The starting design is a nanobody that sits against the strands of a DUF6504 domain-containing protein from Chloroflexota, mainly through CDR2 and CDR3. All structures and outcomes here are computed predictions, and none comes from an assay.

Target: MRKKTYDEPIEVQKKRFGYFPQTFLWRGRRYDVHAVERCWTVSRGRLRRRVQRLCFRVRCAEGTFDLYQDLVGNTWHLEKVLTR

Starting design: QVQLQESGGGLVQAGGSLRLSCTTSGFTSDIQVVSWFRQAPGEEREFVGAIFLVIGGTYYADSVKGRFTISRDNAKNTFYLQMNSLKTEDTAVYYCAAGRIISLPLGSPKNYDYWGQGTQVTVSS

Structure prediction before any mutation:
Amino acid sequence: MRKKTYDEPIEVQKKRFGYFPQTFLWRGRRYDVHAVERCWTVSRGRLRRRVQRLCFRVRCAEGTFDLYQDLVGNTWHLEKVLTR
Amino acid sequence: QVQLQESGGGLVQAGGSLRLSCTTSGFTSDIQVVSWFRQAPGEEREFVGAIFLVIGGTYYADSVKGRFTISRDNAKNTFYLQMNSLKTEDTAVYYCAAGRIISLPLGSPKNYDYWGQGTQVTVSS
Repeated sequence: MRKKTYDEPIEVQKKRFGYFPQTFLWRGRRYDVHAVERCWTVSRGRLRRRVQRLCFRVRCAEGTFDLYQDLVGNTWHLEKVLTR
Repeated sequence: QVQLQESGGGLVQAGGSLRLSCTTSGFTSDIQVVSWFRQAPGEEREFVGAIFLVIGGTYYADSVKGRFTISRDNAKNTFYLQMNSLKTEDTAVYYCAAGRIISLPLGSPKNYDYWGQGTQVTVSS
């Protein structure tokens, strides 16, 4: 499995069930999510008292991507591309 | 060995309330969702609602939204389905199920890895 690490903004155009990215735009291309393979949180800062990111490993036709929502800024990002 | 066991089913009058329990054991950290399904005689299993274990949110089928609530008690390893304002159409065997992947759509039973054996709910008019 190959991965490439990014930290690029994305536009989540649709959410499913109110929580999960269903459709997102990255570098001008639309991606449709078929499954959320993993969801986790990242907490940072002193004492790790606050969840800062909601992270999603999503499966699309083009491959698997790690996305996150930055809860402080309420923005979405692509962190990794995982290819097989 | 992941196990789920439903309890709390029974006979109730229309307009009444009932709380189902799904007691779990052996849950691994890769379990992402617990959902309730129901199956009336002669019908396929129907999605009722879900609780997402990492984000803590819930989602409900339109037919039960506003009447049913899913909650969790981590100390008891138990998920609950609180059913209010019950209708005769809610009569079914109710199942809890757990999945390691949150598939879209949520309502497909094949996307769940572990199932309980079911508990009967009968709503009389």

Numbering is sequential along each chain and follows no antibody scheme. In CDR2, F52, I55 and Y59 share the target's aromatic patch of F17, Y19 and F20, while V54 rests on target C39 and W40. In CDR3, I102 and L104 form backbone hydrogen bonds with target V36 and H34, flanked by I101 on target E37 and L106 on target F17. From CDR1, Q32 hydrogen-bonds to the target's C39 backbone. Each design is built on the running best and compared with it.

The first design, V54E+Y59R+I102L, is predicted to destabilize the complex. E54 gains a hydrogen bond to the target's T41 backbone, and binder R59 still covers target F17. However, CDR3 loses its backbone bonds to target V36 and H34, which may outweigh that gain.

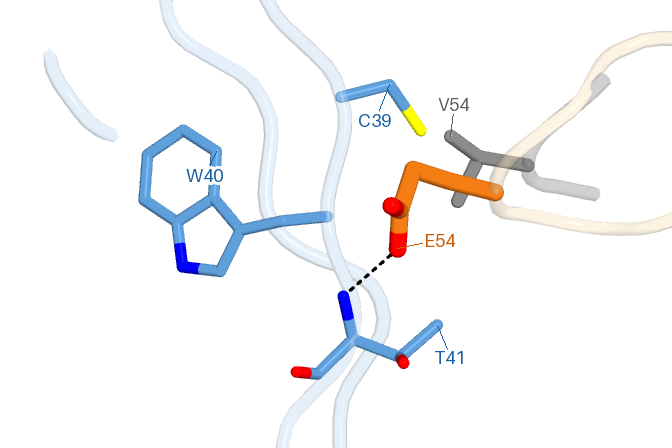
V54E beside target C39, W40 and T41, with the old side chain gray, the new one orange and target residues blue. In every panel, a dashed line is a polar contact in that particular model; the text goes by what most predictions agree on, which may be fewer bonds.

R100T leaves predicted stability about the same and is not kept. Arginine and threonine both only graze target E37, so removing the positive charge breaks no steady salt bridge.

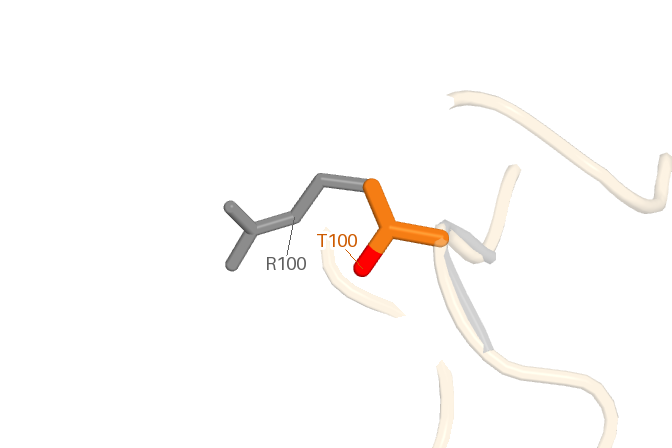
R100T, with no target residue close enough to draw.

S103N also makes little predicted difference and is set aside. Serine brushes target H34 and A35, whereas N103 hydrogen-bonds to target R16 and V36. Binder L104 loses its backbone bond to target H34, so the changes may cancel.

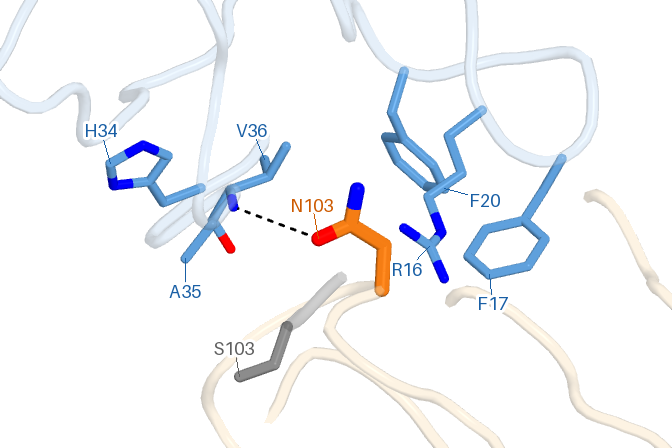
S103N among target R16, H34, A35 and V36.

L104Y is predicted to stabilize the complex greatly and becomes the running best. Tyrosine keeps leucine's contacts with target R16, F17 and H34, adds packing on F20, Q22, V33 and V36, and hydrogen-bonds to the P21 backbone. Its ring probably fills the site more fully while presenting a hydroxyl to a backbone partner.

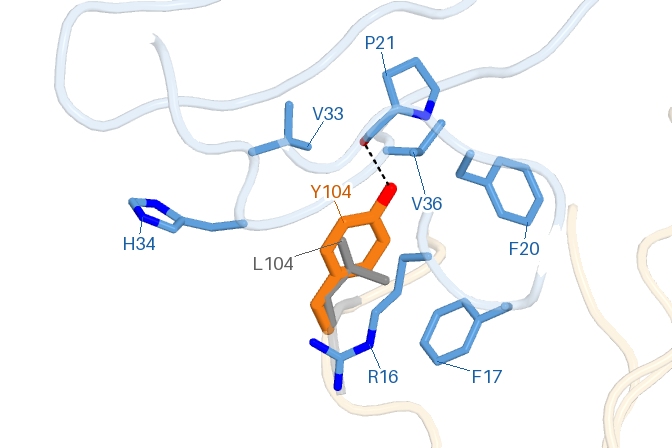
L104Y among target R16, F20, P21, V33, H34 and V36.

With T58K+Y112W, the prediction is a less stable complex. Position 58 remains marginal near target Y19, and neither aromatic at 112 makes steady contact. Binder Y104 loses packing on target F20 and V36, suggesting an indirect cost.

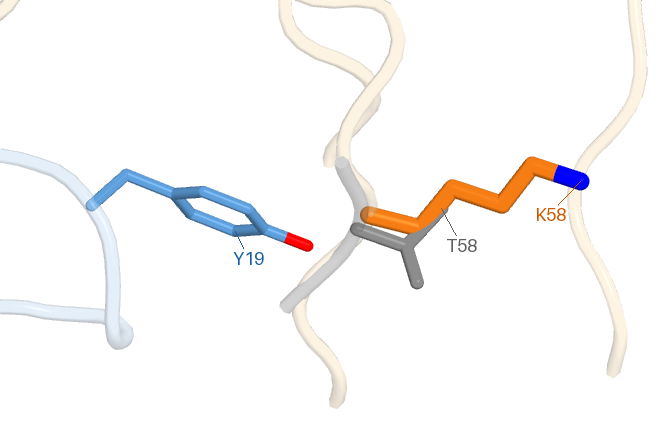
T58K beside target Y19.

S108D has essentially no predicted effect and is not retained. Neither residue engages the target steadily, so the new charge has no evident partner.

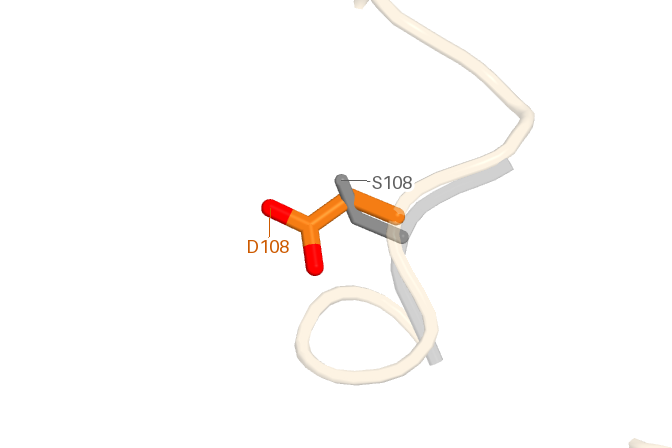
S108D, with no target residue within drawing range.

I55Y+T58L+Y104V is predicted to destabilize the complex severely. No reliable pose emerges, so the new contacts are unknown. Valine lacks the ring and hydroxyl of Y104, and a bulkier residue 55 may fit poorly against target Y19, F20 and L54, but these effects cannot be separated.

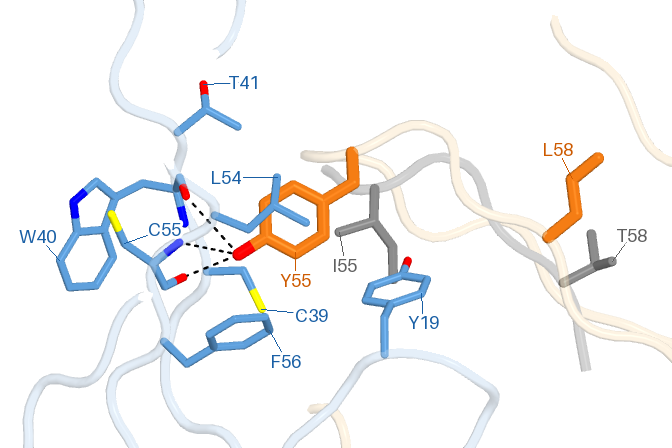
I55Y and T58L with target Y19, C39, W40 and L54.

A large predicted destabilization follows V54S+Y104I+L106M. Of tyrosine's broad network, I104 keeps only packing on target R16. S54 hydrogen-bonds to target C39 but leaves W40, while M106 stays on target F17. Lost packing at 104 and 54 is a plausible cause.

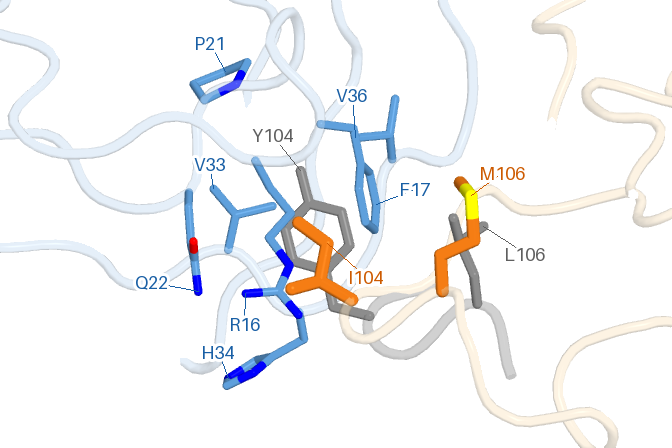
Y104I and L106M near target R16, F17, Q22 and H34.

I101Y is predicted to destabilize the complex. Both side chains lie against target E37, so the contacts do not explain the preference for isoleucine.

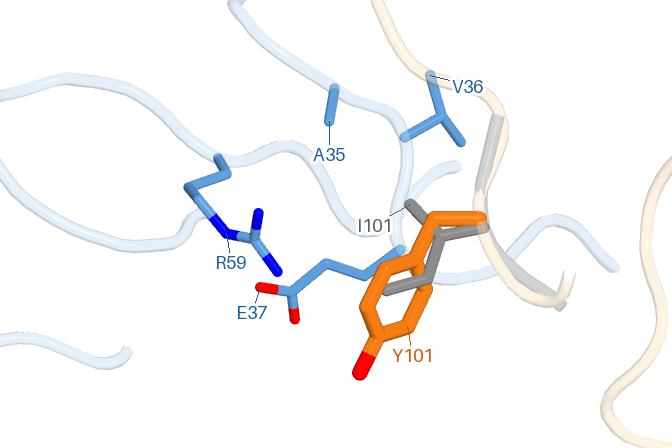
I101Y near target A35, V36, E37 and R59.

T58K+P105K+P109G stabilizes the modelled complex, and all three substitutions join the running best. The K58 backbone hydrogen-bonds to target Y19. Binder Y104 leaves target F17 but gains a backbone hydrogen bond to R16 and packing on P21 and A35. Neither K105 nor G109 holds the target, so removing the prolines may let CDR3 settle differently, though no substitution can be credited alone.

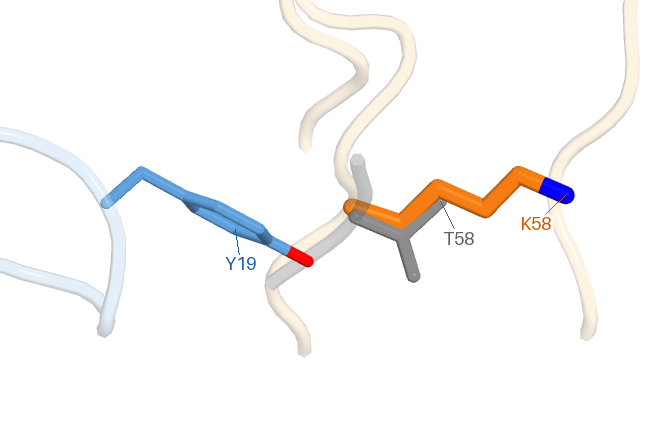
T58K next to target Y19.

For V54M+L106W, the prediction is strong destabilization. M54 keeps target C39 but loses W40, W106 gives up leucine's contact with target F17, and binder I101 comes off target E37. The larger side chains apparently fit less well.

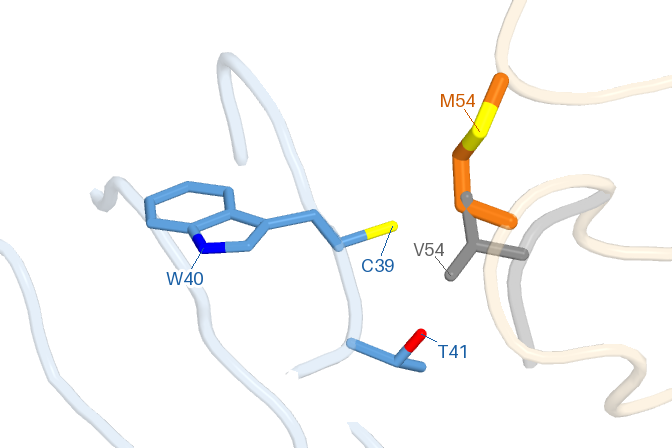
V54M beside target C39, W40 and T41.

D113Q is predicted to destabilize the complex sharply. Neither residue has a steady target contact, yet binder Q32 loses its bond to target C39, and I101 and I102 lose packing on target E37 and F20. The aspartate may help maintain the shape of CDR3.

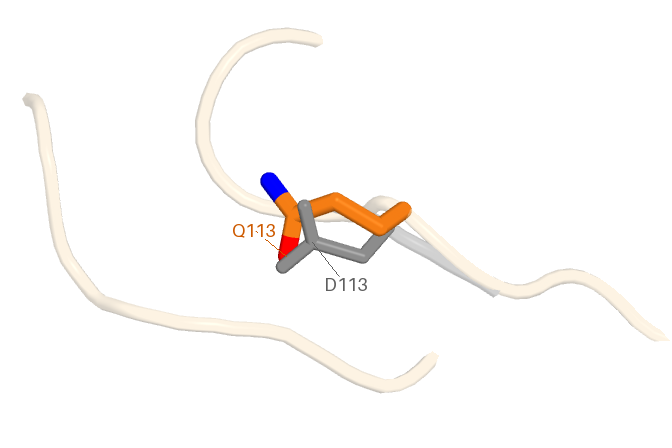
D113Q, with the old binder laid onto the new pose and no target residue near enough to draw.

G99S+G107E is predicted to stabilize the complex, and both substitutions are carried forward. Where glycine made no steady contact, E107 forms a salt bridge with target R16, and binder I102 adds packing on target V36. The charge pair is a likely contributor, although S99, still off the target, could act through loop shape.

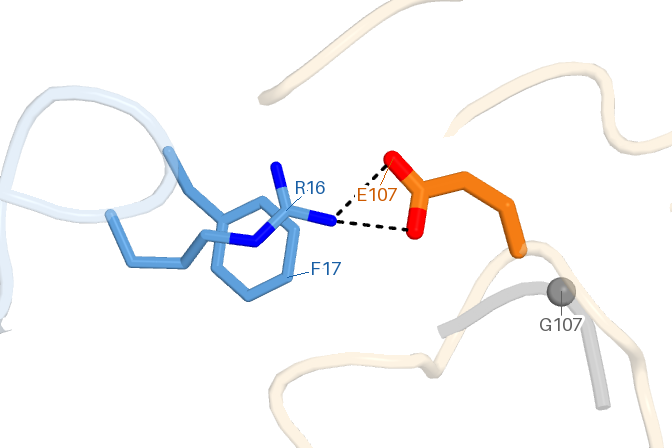
G107E beside target R16 and F17.

F52W+S103F+Y104H lowers predicted stability. W52 keeps the aromatic patch, and F103 takes over several of tyrosine's partners, including target R16, F20 and V36. H104 retains only target A35, binder I102 reaches target E37 through C39, and the salt bridge disappears. The loop seems to slide into a less favorable register.

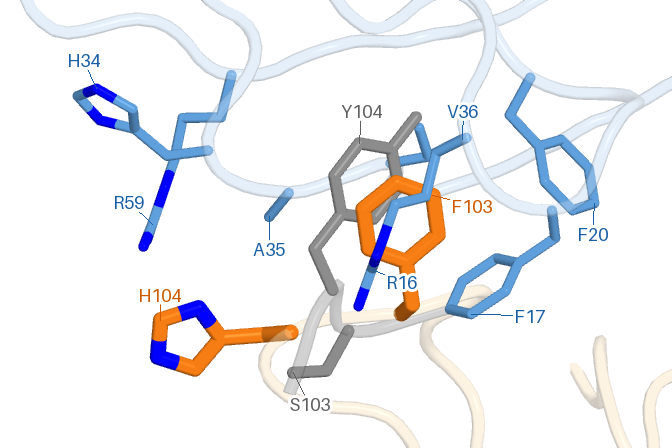
Y104H and S103F near target R16, F20, A35 and V36, with the old binder laid onto the new pose.

V54L+S103L+L106I is also predicted to destabilize the complex. L54 still meets target C39 and W40, I106 still meets target F17, and position 103 remains peripheral. These similar contacts leave the loss unexplained.

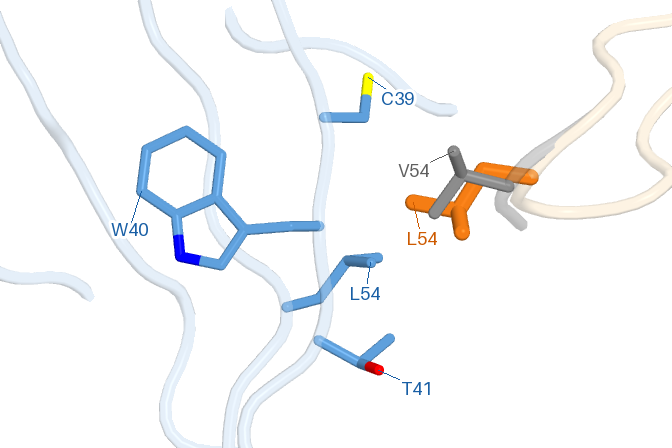
V54L near target C39, W40, T41 and L54.

F52D+Y104R+E107A greatly destabilizes the modelled complex, and the binder cannot be placed with confidence. Two well-packed aromatics become charged residues, which are costly to bury, and alanine cannot pair with target R16. Any of these changes could contribute.

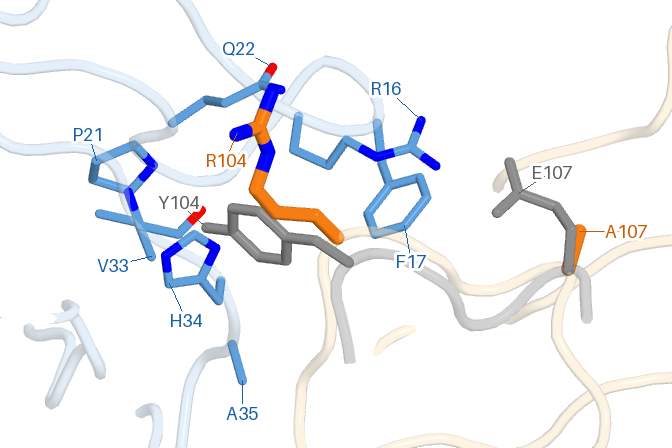
Y104R and E107A near target R16, P21, Q22 and H34, with the variant laid onto the earlier design's pose.

Y104L, a return to the starting residue, is predicted to destabilize the complex. Leucine keeps target R16, Q22 and V33 but loses the rest of tyrosine's packing and the hydrogen bonds to P21 and H34. As a single substitution, it shows that the preference for tyrosine persists in the altered loop.

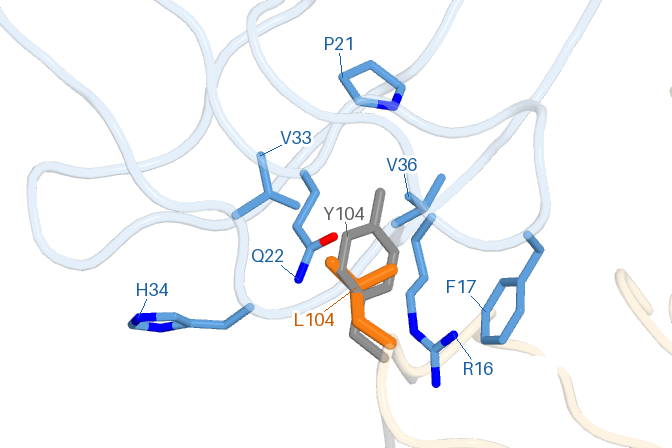
Y104L among target R16, P21, Q22, V33 and H34.

Y104W likewise reduces predicted stability. Tryptophan packs broadly and hydrogen-bonds to the target's V33 backbone, but forfeits the bonds to P21 and H34. This suggests that the site rewards tyrosine's shape and hydroxyl placement beyond aromatic bulk alone.

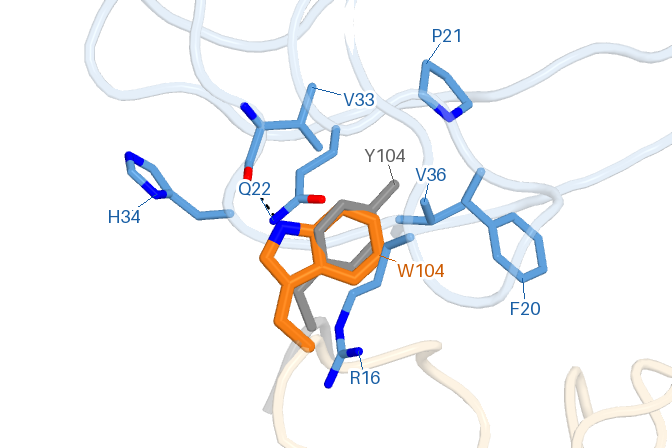
Y104W among target F20, P21, Q22, V33 and H34.

V54I+G57F+I102H is predicted to destabilize the complex heavily, leaving no dependable pose to inspect. Histidine brings polarity where isoleucine lay on target F20 and V36, and phenylalanine adds bulk where glycine skimmed target Y19. Either may be responsible, as may the larger residue 54.

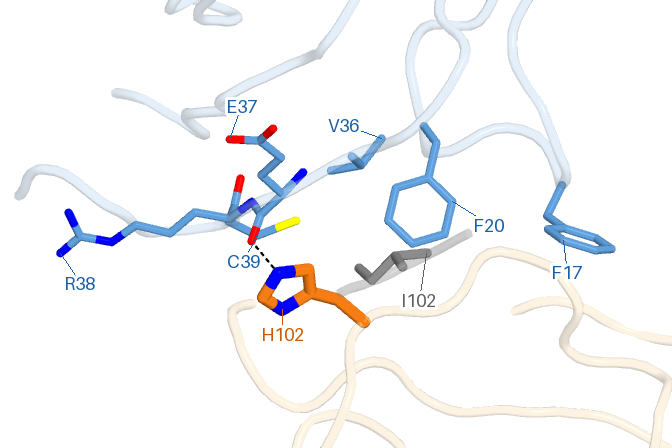
I102H with target F20, V36, E37 and C39.

The best design overall is T58K+G99S+L104Y+P105K+G107E+P109G. It has a confidently modelled interface and is predicted to form a far more stable complex than the starting design.

Final design: QVQLQESGGGLVQAGGSLRLSCTTSGFTSDIQVVSWFRQAPGEEREFVGAIFLVIGGKYYADSVKGRFTISRDNAKNTFYLQMNSLKTEDTAVYYCAASRIISYKLESGKNYDYWGQGTQVTVSS

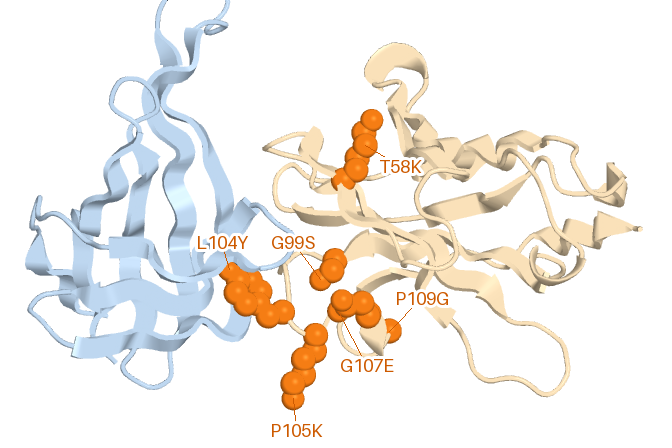
The whole final complex, with the target pale blue, the binder pale orange and side chains that differ from the start as orange spheres.

Against this target, the predictions most clearly favor tyrosine at binder position 104, where it packs among target F20, Q22, V33 and V36 and hydrogen-bonds to the P21 backbone. Both leucine and tryptophan do less well. Around it, the favored CDR3 pairs its backbone with target H34 and V36, keeps aliphatic I101, I102 and L106, and offers an acidic residue at 107 to target R16. In the other loops, F52, I55 and Y59 give hydrophobic cover to the target's aromatic patch, compact V54 meets target C39 and W40, and Q32 and the K58 backbone supply hydrogen bonds.

The predictions argue against tyrosine at 101 and glutamine in place of D113, even though that aspartate makes no steady target contact. With less certainty, because the substitutions come in groups, they also disfavor extra bulk at 54 and 106 and charged or polar side chains at 52 and 102.